Designing a minibinder against an archaeal DUF2258 domain-containing protein

Target sequence: MPTLSTGFIRAAGYARKARRVLFATARNVDSKEVVRASAEFNMKLFERLQEMGVRKEDIVRIRCDFDIVEENGEKKIVWNWDTLDIEVYVKGVGRGETIEKVITYLEDVAVKIEELITSVDQSLEKLKELVHSVRGQIEELKAGRIPTVEESMAEKEVEES

Starting binder sequence: DGDDDDDDEERKKKLIDEATAEADEFSKVSGLPLKEAKKIVAPDFLIAILFAGDDEDDDDDIQLILAWVQSQ

This is the structural model for those sequences.
Amino acid sequence: MPTLSTGFIRAAGYARKARRVLFATARNVDSKEVVRASAEFNMKLFERLQEMGVRKEDIVRIRCDFDIVEENGEKKIVWNWDTLDIEVYVKGVGRGETIEKVITYLEDVAVKIEELITSVDQSLEKLKELVHSVRGQIEELKAGRIPTVEESMAEKEVEES
Amino acid sequence: DGDDDDDDEERKKKLIDEATAEADEFSKVSGLPLKEAKKIVAPDFLIAILFAGDDEDDDDDIQLILAWVQSQ
Repeated sequence: MPTLSTGFIRAAGYARKARRVLFATARNVDSKEVVRASAEFNMKLFERLQEMGVRKEDIVRIRCDFDIVEENGEKKIVWNWDTLDIEVYVKGVGRGETIEKVITYLEDVAVKIEELITSVDQSLEKLKELVHSVRGQIEELKAGRIPTVEESMAEKEVEES
Repeated sequence: DGDDDDDDEERKKKLIDEATAEADEFSKVSGLPLKEAKKIVAPDFLIAILFAGDDEDDDDDIQLILAWVQSQ
């Protein structure tokens, strides 16, 4: 059973490290599946690290076992969350910090994140439309069609309105 | 403000350079096209921004990463 281990890293960088390690560890798995599993891991860890009150400057070591299983002829990564181990090393934080202060901080961050997500959702929908258009142009090129560069540039301009 | 200022542009350029370097390296390792690699690494940078700071620049940096994913 393979294990993802970040080693000792700054907490803010966990997602980049985890993705890099997972790709190195799960070499015989399709990249699309590795990306999906990495995203699943990162969302789970974001919640857990926020619940634990982990700050950007804290040092963490994150370890989690995973299985590679075959489903419909394709390999799939399944996280064994019961093995998730998060070590937190708090540097430069004074003694006497209370769980209540940590909870208040996390609630403030969550509110700010929700406000930013709302703002980003509108832009994200425009970006999704653009991605679909670009993907369509790519498929047309693969089928022997050739759209012009000017059309692609016009779509970028509309996004910034 | 609404347009790029010189100090903000330097900070924003550094962020985009880091994201581009990550996407380039990831594209090389994964074999995916650069545009796909950018879409995949962008959430990692968004996570880092949200973790690293709670200052006024977070919203600007998030918008910058979202725009960067669309570029090219």

All structures and binding effects here were computed rather than measured, and could be mistaken.

1. Three swaps were made to the binder: D to N at position 44, I to L at position 47 and A to P at position 52. The predicted outcome for binding was a decline. In the starting design, helix 2 residue D44 formed a salt bridge with target R19, I47 lay against target Y14, A15 and F46, and loop residue A52 grazed target K56. The variant could not be placed reliably. Losing the charge at 44 was a plausible cause, but no swap was isolated.

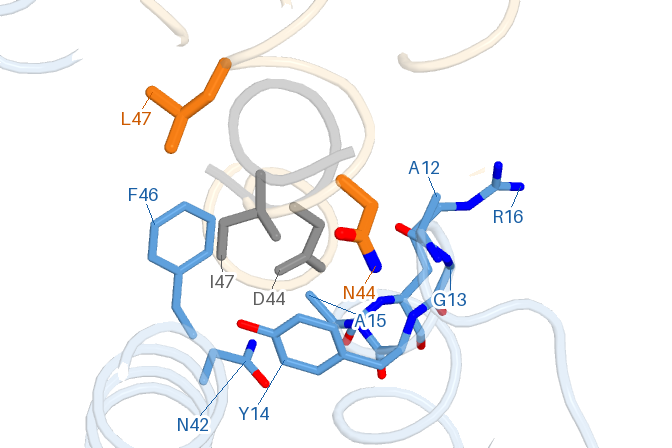
D to N at 44 and I to L at 47, overlaid on the earlier pose near target Y14, A15, R16 and F46, with old side chains gray, new ones orange and target residues blue. The close-ups each come from a single predicted structure, whose polar contacts are dashed; the text goes by what most predictions agree on, which may be fewer bonds.

2. With D to Y at binder position 55, binding was expected to stay level with the running best, still the starting design. Neither side chain made lasting contact with the target from this loop, and the swap was not kept.

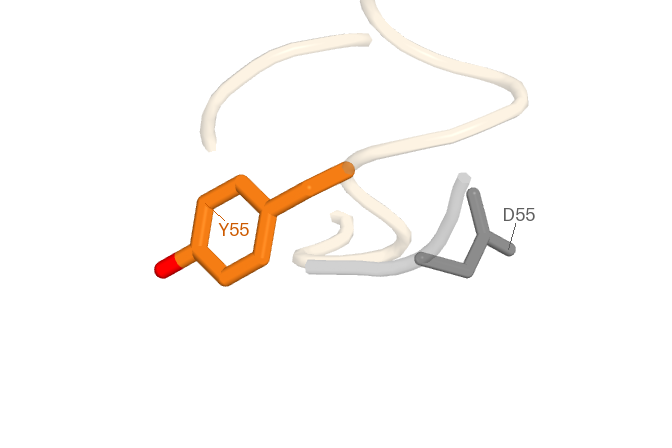
D to Y at 55, with the old binder overlaid on the new pose and no target residue close enough to draw.

3. Swapping E to L at position 22, E to K at position 25 and K to A at position 35 was predicted to be unfavorable for binding. On binder helix 1, E22 had paired with target R16, R19 and R20, and E25 with R20, while K35 had no stable contact. No dependable pose emerged. Removing one acid and reversing another probably left this face poorly matched to the target's arginines.

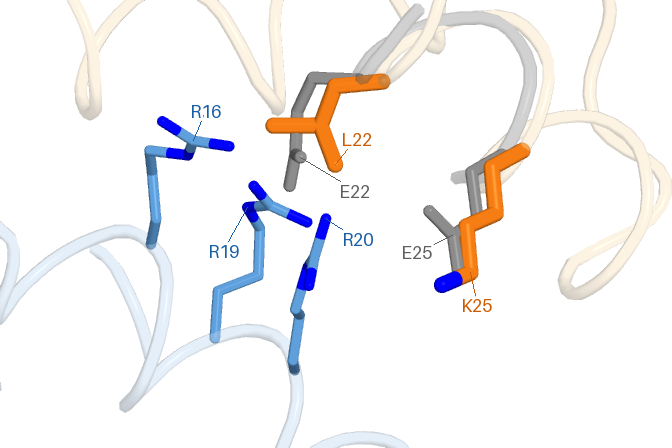
E to L at 22 and E to K at 25, overlaid on the earlier pose beside target R16, R19 and R20.

4. Two swaps were made: I to L at position 47 and F to L at position 51. The predicted outcome was an improvement. The pose shifted, and binder L47 kept target Y14 and F46 while trading A15 for N42 and M43. In the loop, L51 covered less than the phenylalanine had, but retained target A11, F46, L49 and K56. Target K56 also gained a backbone hydrogen bond from binder I49 and a salt bridge with binder D58. The leucines may together have allowed a better seating, and this variant became the running best.

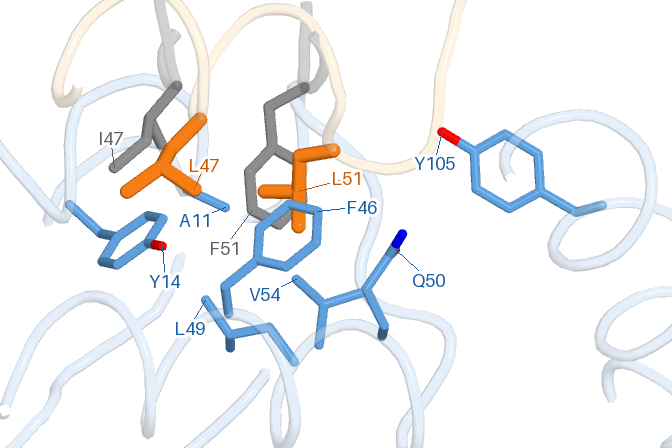
F to L at 51 and I to L at 47, near target A11, Y14, F46 and L49.

5. With E to R at position 22, L to G at position 47 and A to K at position 52, binding was expected to decrease relative to the running best. Binder R22 brought a positive charge close to target R16, replacing salt bridges to R19 and R20. G47 had no side chain to cover the hydrophobic patch, and K52 only brushed target R55, where alanine had rested. The pose moved, and binder F26 and F45 lost contacts. Repulsion and lost packing probably both contributed.

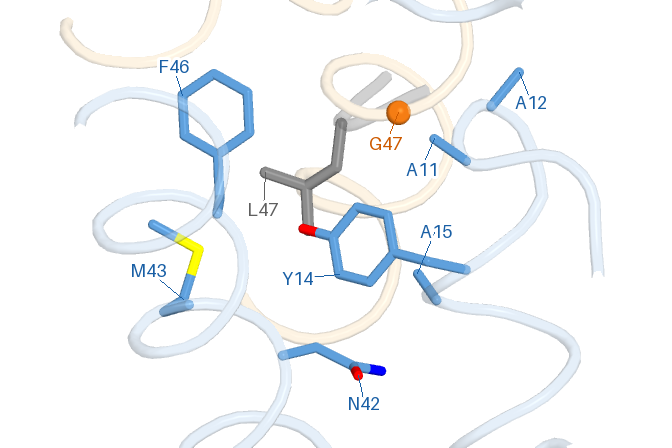
L to G at 47, near target Y14, N42, M43 and F46.

6. Swapping V to L at position 29, F to D at position 45 and L to W at position 51 was predicted to be strongly unfavorable. Binder V29 had no steady partner, F45 had lain against target R16, and L51 had nestled by target F46 and L49. The variant found no credible placement. An acid near arginine might seem suitable, but aspartate lacks a ring's packing surface. Tryptophan may also have been too bulky at 51.

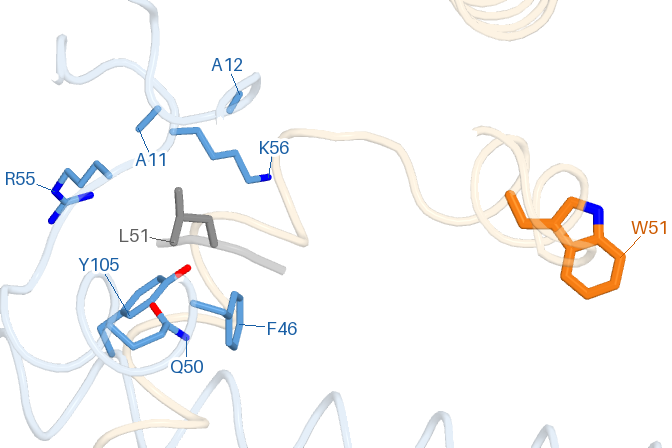
L to W at 51, overlaid on the earlier pose near target A11, F46 and K56.

7. One swap was made: A to P at position 52. The predicted outcome was an improvement, giving a new running best. Binder A52 had rested on target R55, whereas P52 formed a backbone-to-backbone hydrogen bond with K56, although binder L51 lost its packing there. Proline restricts the backbone and may have held the loop in a suitable shape. With trial 1's other two swaps now both in the running best, suspicion for that decline fell on N44, though the backgrounds differed.

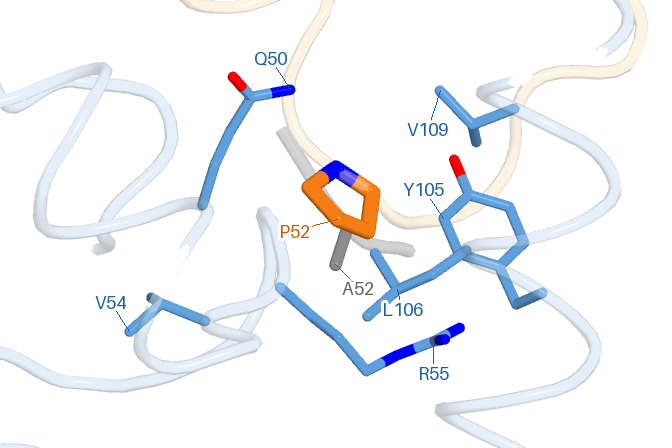
A to P at 52, near target Q50, V54 and R55.

8. With F to E at position 45, G to Y at position 53 and E to S at position 56, binding was expected to decrease sharply. Binder G53 had skimmed target R55, K56 and E57, while binder E56 had no lasting contact. No trustworthy pose was found. An acid had again replaced the ring beside target R16, but tyrosine could equally have disturbed the loop.

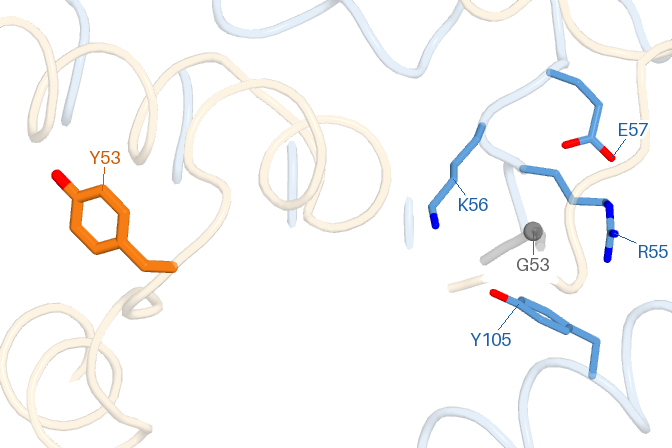
G to Y at 53, overlaid on the earlier pose beside target R55, K56 and E57.

9. Swapping A to V at position 48 and I to F at position 49 was predicted to be strongly unfavorable. Binder V48 still met target A12, but F49 lost the backbone hydrogen bond to target K56, and binder L47 lost target Y14. Extra bulk at this end of helix 2 may have prevented a close approach.

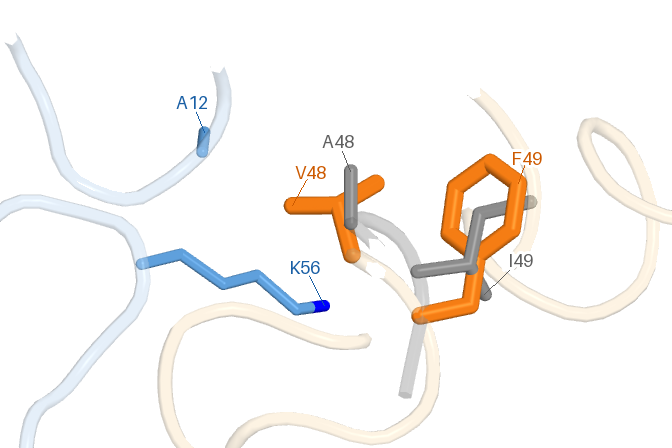
A to V at 48 and I to F at 49, beside target A12 and K56.

10. The binder received one swap, D to G at position 1. The predicted outcome was essentially no change. Neither residue engaged the target from the chain's tip, and the running best stood.

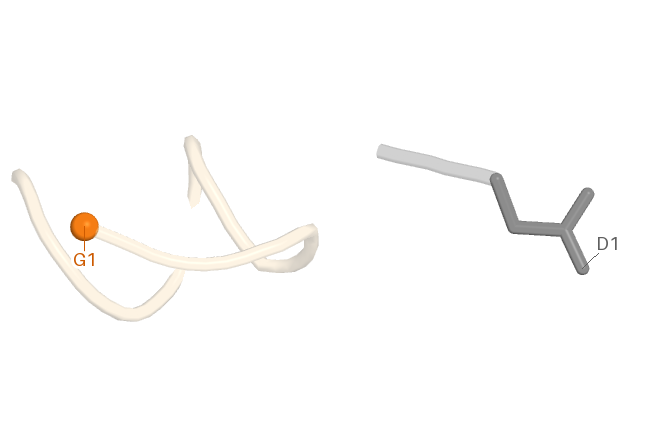
D to G at 1, with the old binder overlaid on the new pose and no target residue within drawing range.

11. With E to D at position 22, binding was expected to fall far below the running best. Binder E22 had lain along target R16 and formed salt bridges with R19 and R20, whereas the variant had no reliable pose. Aspartate keeps the charge but is one methylene shorter and less favorable in helices, so this lone swap suggested that charge was not enough.

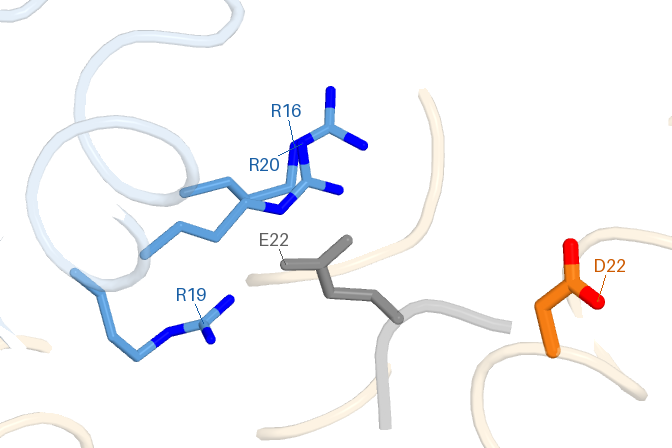
E to D at 22, overlaid on the earlier pose beside target R16, R19 and R20.

12. Swapping E to Q at position 18, L to F at position 32 and D to I at position 44 was predicted to be strongly unfavorable. Binder E18 had only grazed target R16, and L32 had no steady contact. The variant's placement was uncertain. Isoleucine could not reproduce D44's salt bridge to target R19, making it the likeliest culprit.

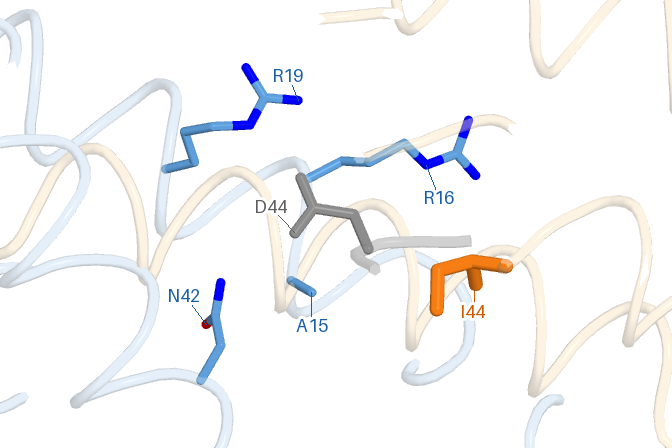
D to I at 44, overlaid on the earlier pose near target A15, R16 and R19.

13. Three swaps were made: L to F at position 47, P to W at position 52 and D to V at position 54. The predicted outcome was a large decline. Binder F47 kept leucine's partners, and W52 spread across target A11, A12, Y14, R55 and K56, also bonding to V54's backbone. However, the pose shifted, and the hydrogen bonds from binder positions 49, 52 and 54 to target K56 disappeared. Broader packing apparently could not compensate.

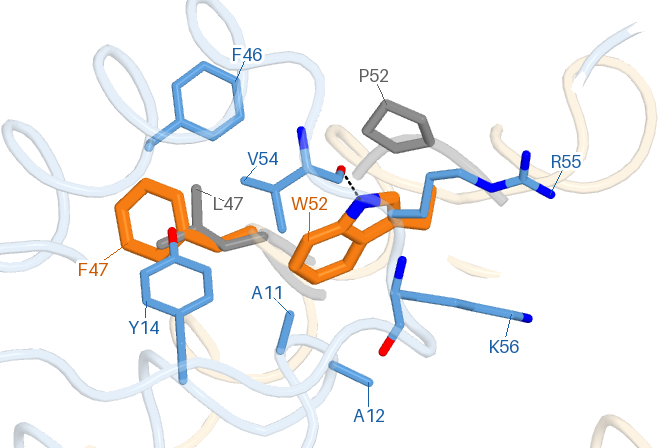
L to F at 47 and P to W at 52, near target Y14, F46, R55 and K56.

14. With E to A at position 22, S to T at position 30 and L to V at position 47, binding was expected to decrease steeply. No convincing pose remained. Alanine could not pair with the target's arginines, threonine added a branch where binder S30 had met target F23, and valine offered less reach toward target F46. Trial 11 suggested that changing 22 could have sufficed.

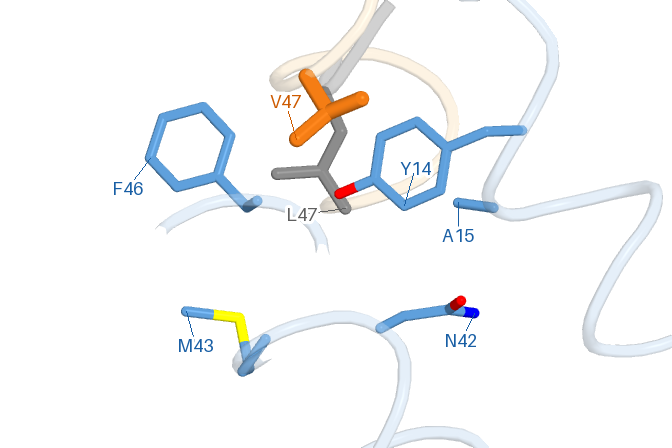
L to V at 47, near target Y14, M43 and F46.

15. Swapping G to D at position 2, P to A at position 43 and A to G at position 48 was predicted to be favorable, and the variant became the running best. Binder positions 2 and 43 made no steady contact before or after, and G48 touched target A12 more lightly than alanine had. Binder L47 exchanged target N42 and M43 for A15, and L51 regained K56. Removing proline may have relaxed helix 2, or glycine may have let it settle closer, but the effects could not be separated.

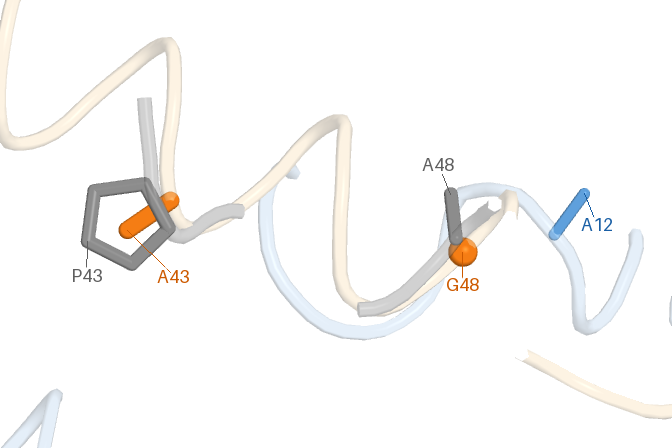
A to G at 48 and P to A at 43, with target A12.

16. Two swaps were made: L to Y at position 32 and G to D at position 53. The predicted outcome was a decline. Both loop positions had made only glancing contact. Now binder Y32 lay against target S31, K32 and V35, and D53 formed a salt bridge with target K56. Binder D54 gained a salt bridge to target R55 but lost its backbone hydrogen bond to K56. That loss may have mattered, though the contacts did not clearly explain the result.

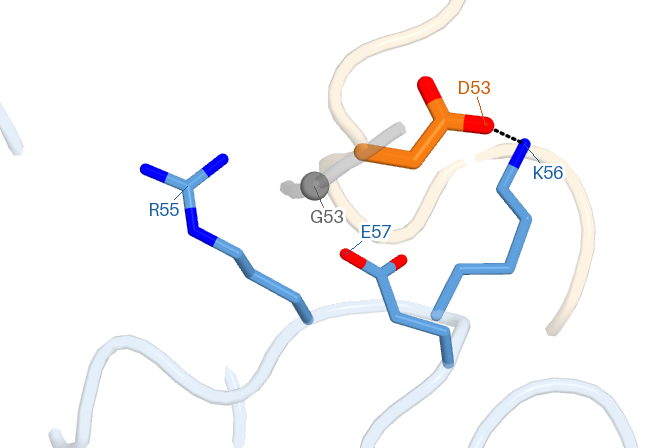
G to D at 53, with the old binder overlaid on the new pose beside target R55, K56 and E57.

17. With S to Y at position 30, D to K at position 44 and L to M at position 50, binding was expected to drop far below the running best. Binder S30 had touched target F23 and made a backbone hydrogen bond to S31, while L50 had leaned on target F46. The variant could not be positioned with confidence. Lysine probably faced repulsion from target R16 and R19, and tyrosine may have crowded F23.

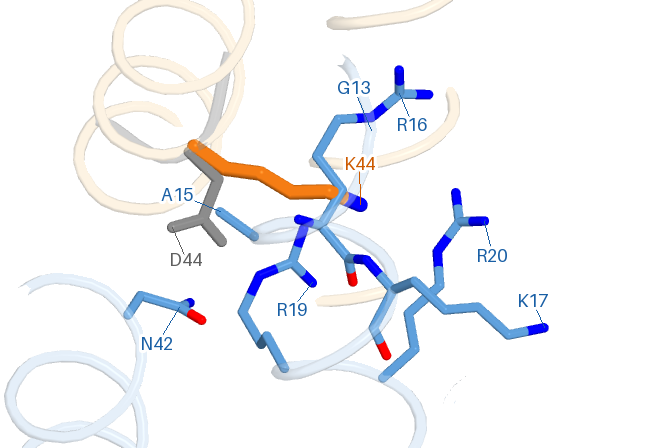
D to K at 44, overlaid on the earlier pose near target A15, R16 and R19.

The best design overall came from trial 15 and carried the swaps from trials 4, 7 and 15. It was predicted to bind far better than the starting design, with a confidently modelled interface.

Final binder sequence: DDDDDDDDEERKKKLIDEATAEADEFSKVSGLPLKEAKKIVAADFLLGILLPGDDEDDDDDIQLILAWVQSQ

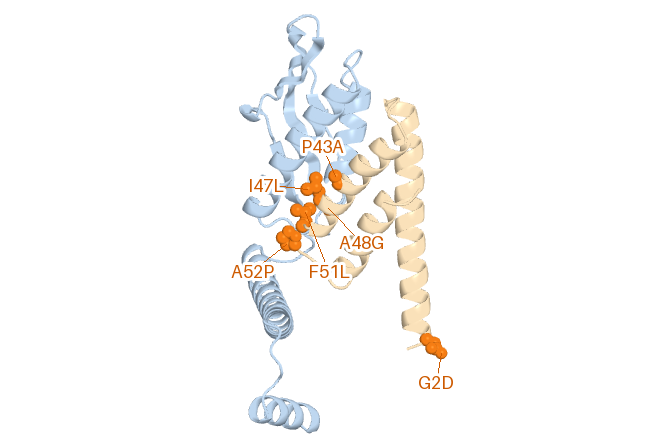
The final complex, with the target pale blue, the binder pale orange and side chains that differ from the start as orange spheres.

Against the target's arginine cluster of R16, R19 and R20, the predictions favored acids on the binder, especially glutamate at 22 and aspartate at 44, supported by E18. Even shortening E22 was costly, and every variant lacking D44 fared worse, though always with other swaps present. Binder F26 and F45 supplied packing against R19 and R16, while F26, S30 and I40 covered target F23 and V35.

On the hydrophobic patch around target Y14, F46 and L49, the predictions favored leucines at binder positions 47 and 51, alongside L50, with a small residue at 48. Target K56 was best served by a loop with proline at 52, backbone hydrogen bonds from binder positions 49, 51, 52 and 54, and a salt bridge from D58. The predictions argued against positive charges facing the arginines, acids replacing F45, and added bulk from 47 to 53, although these lessons came from combined swaps. Extra contacts did not help in variants that gave up hydrogen bonds to K56.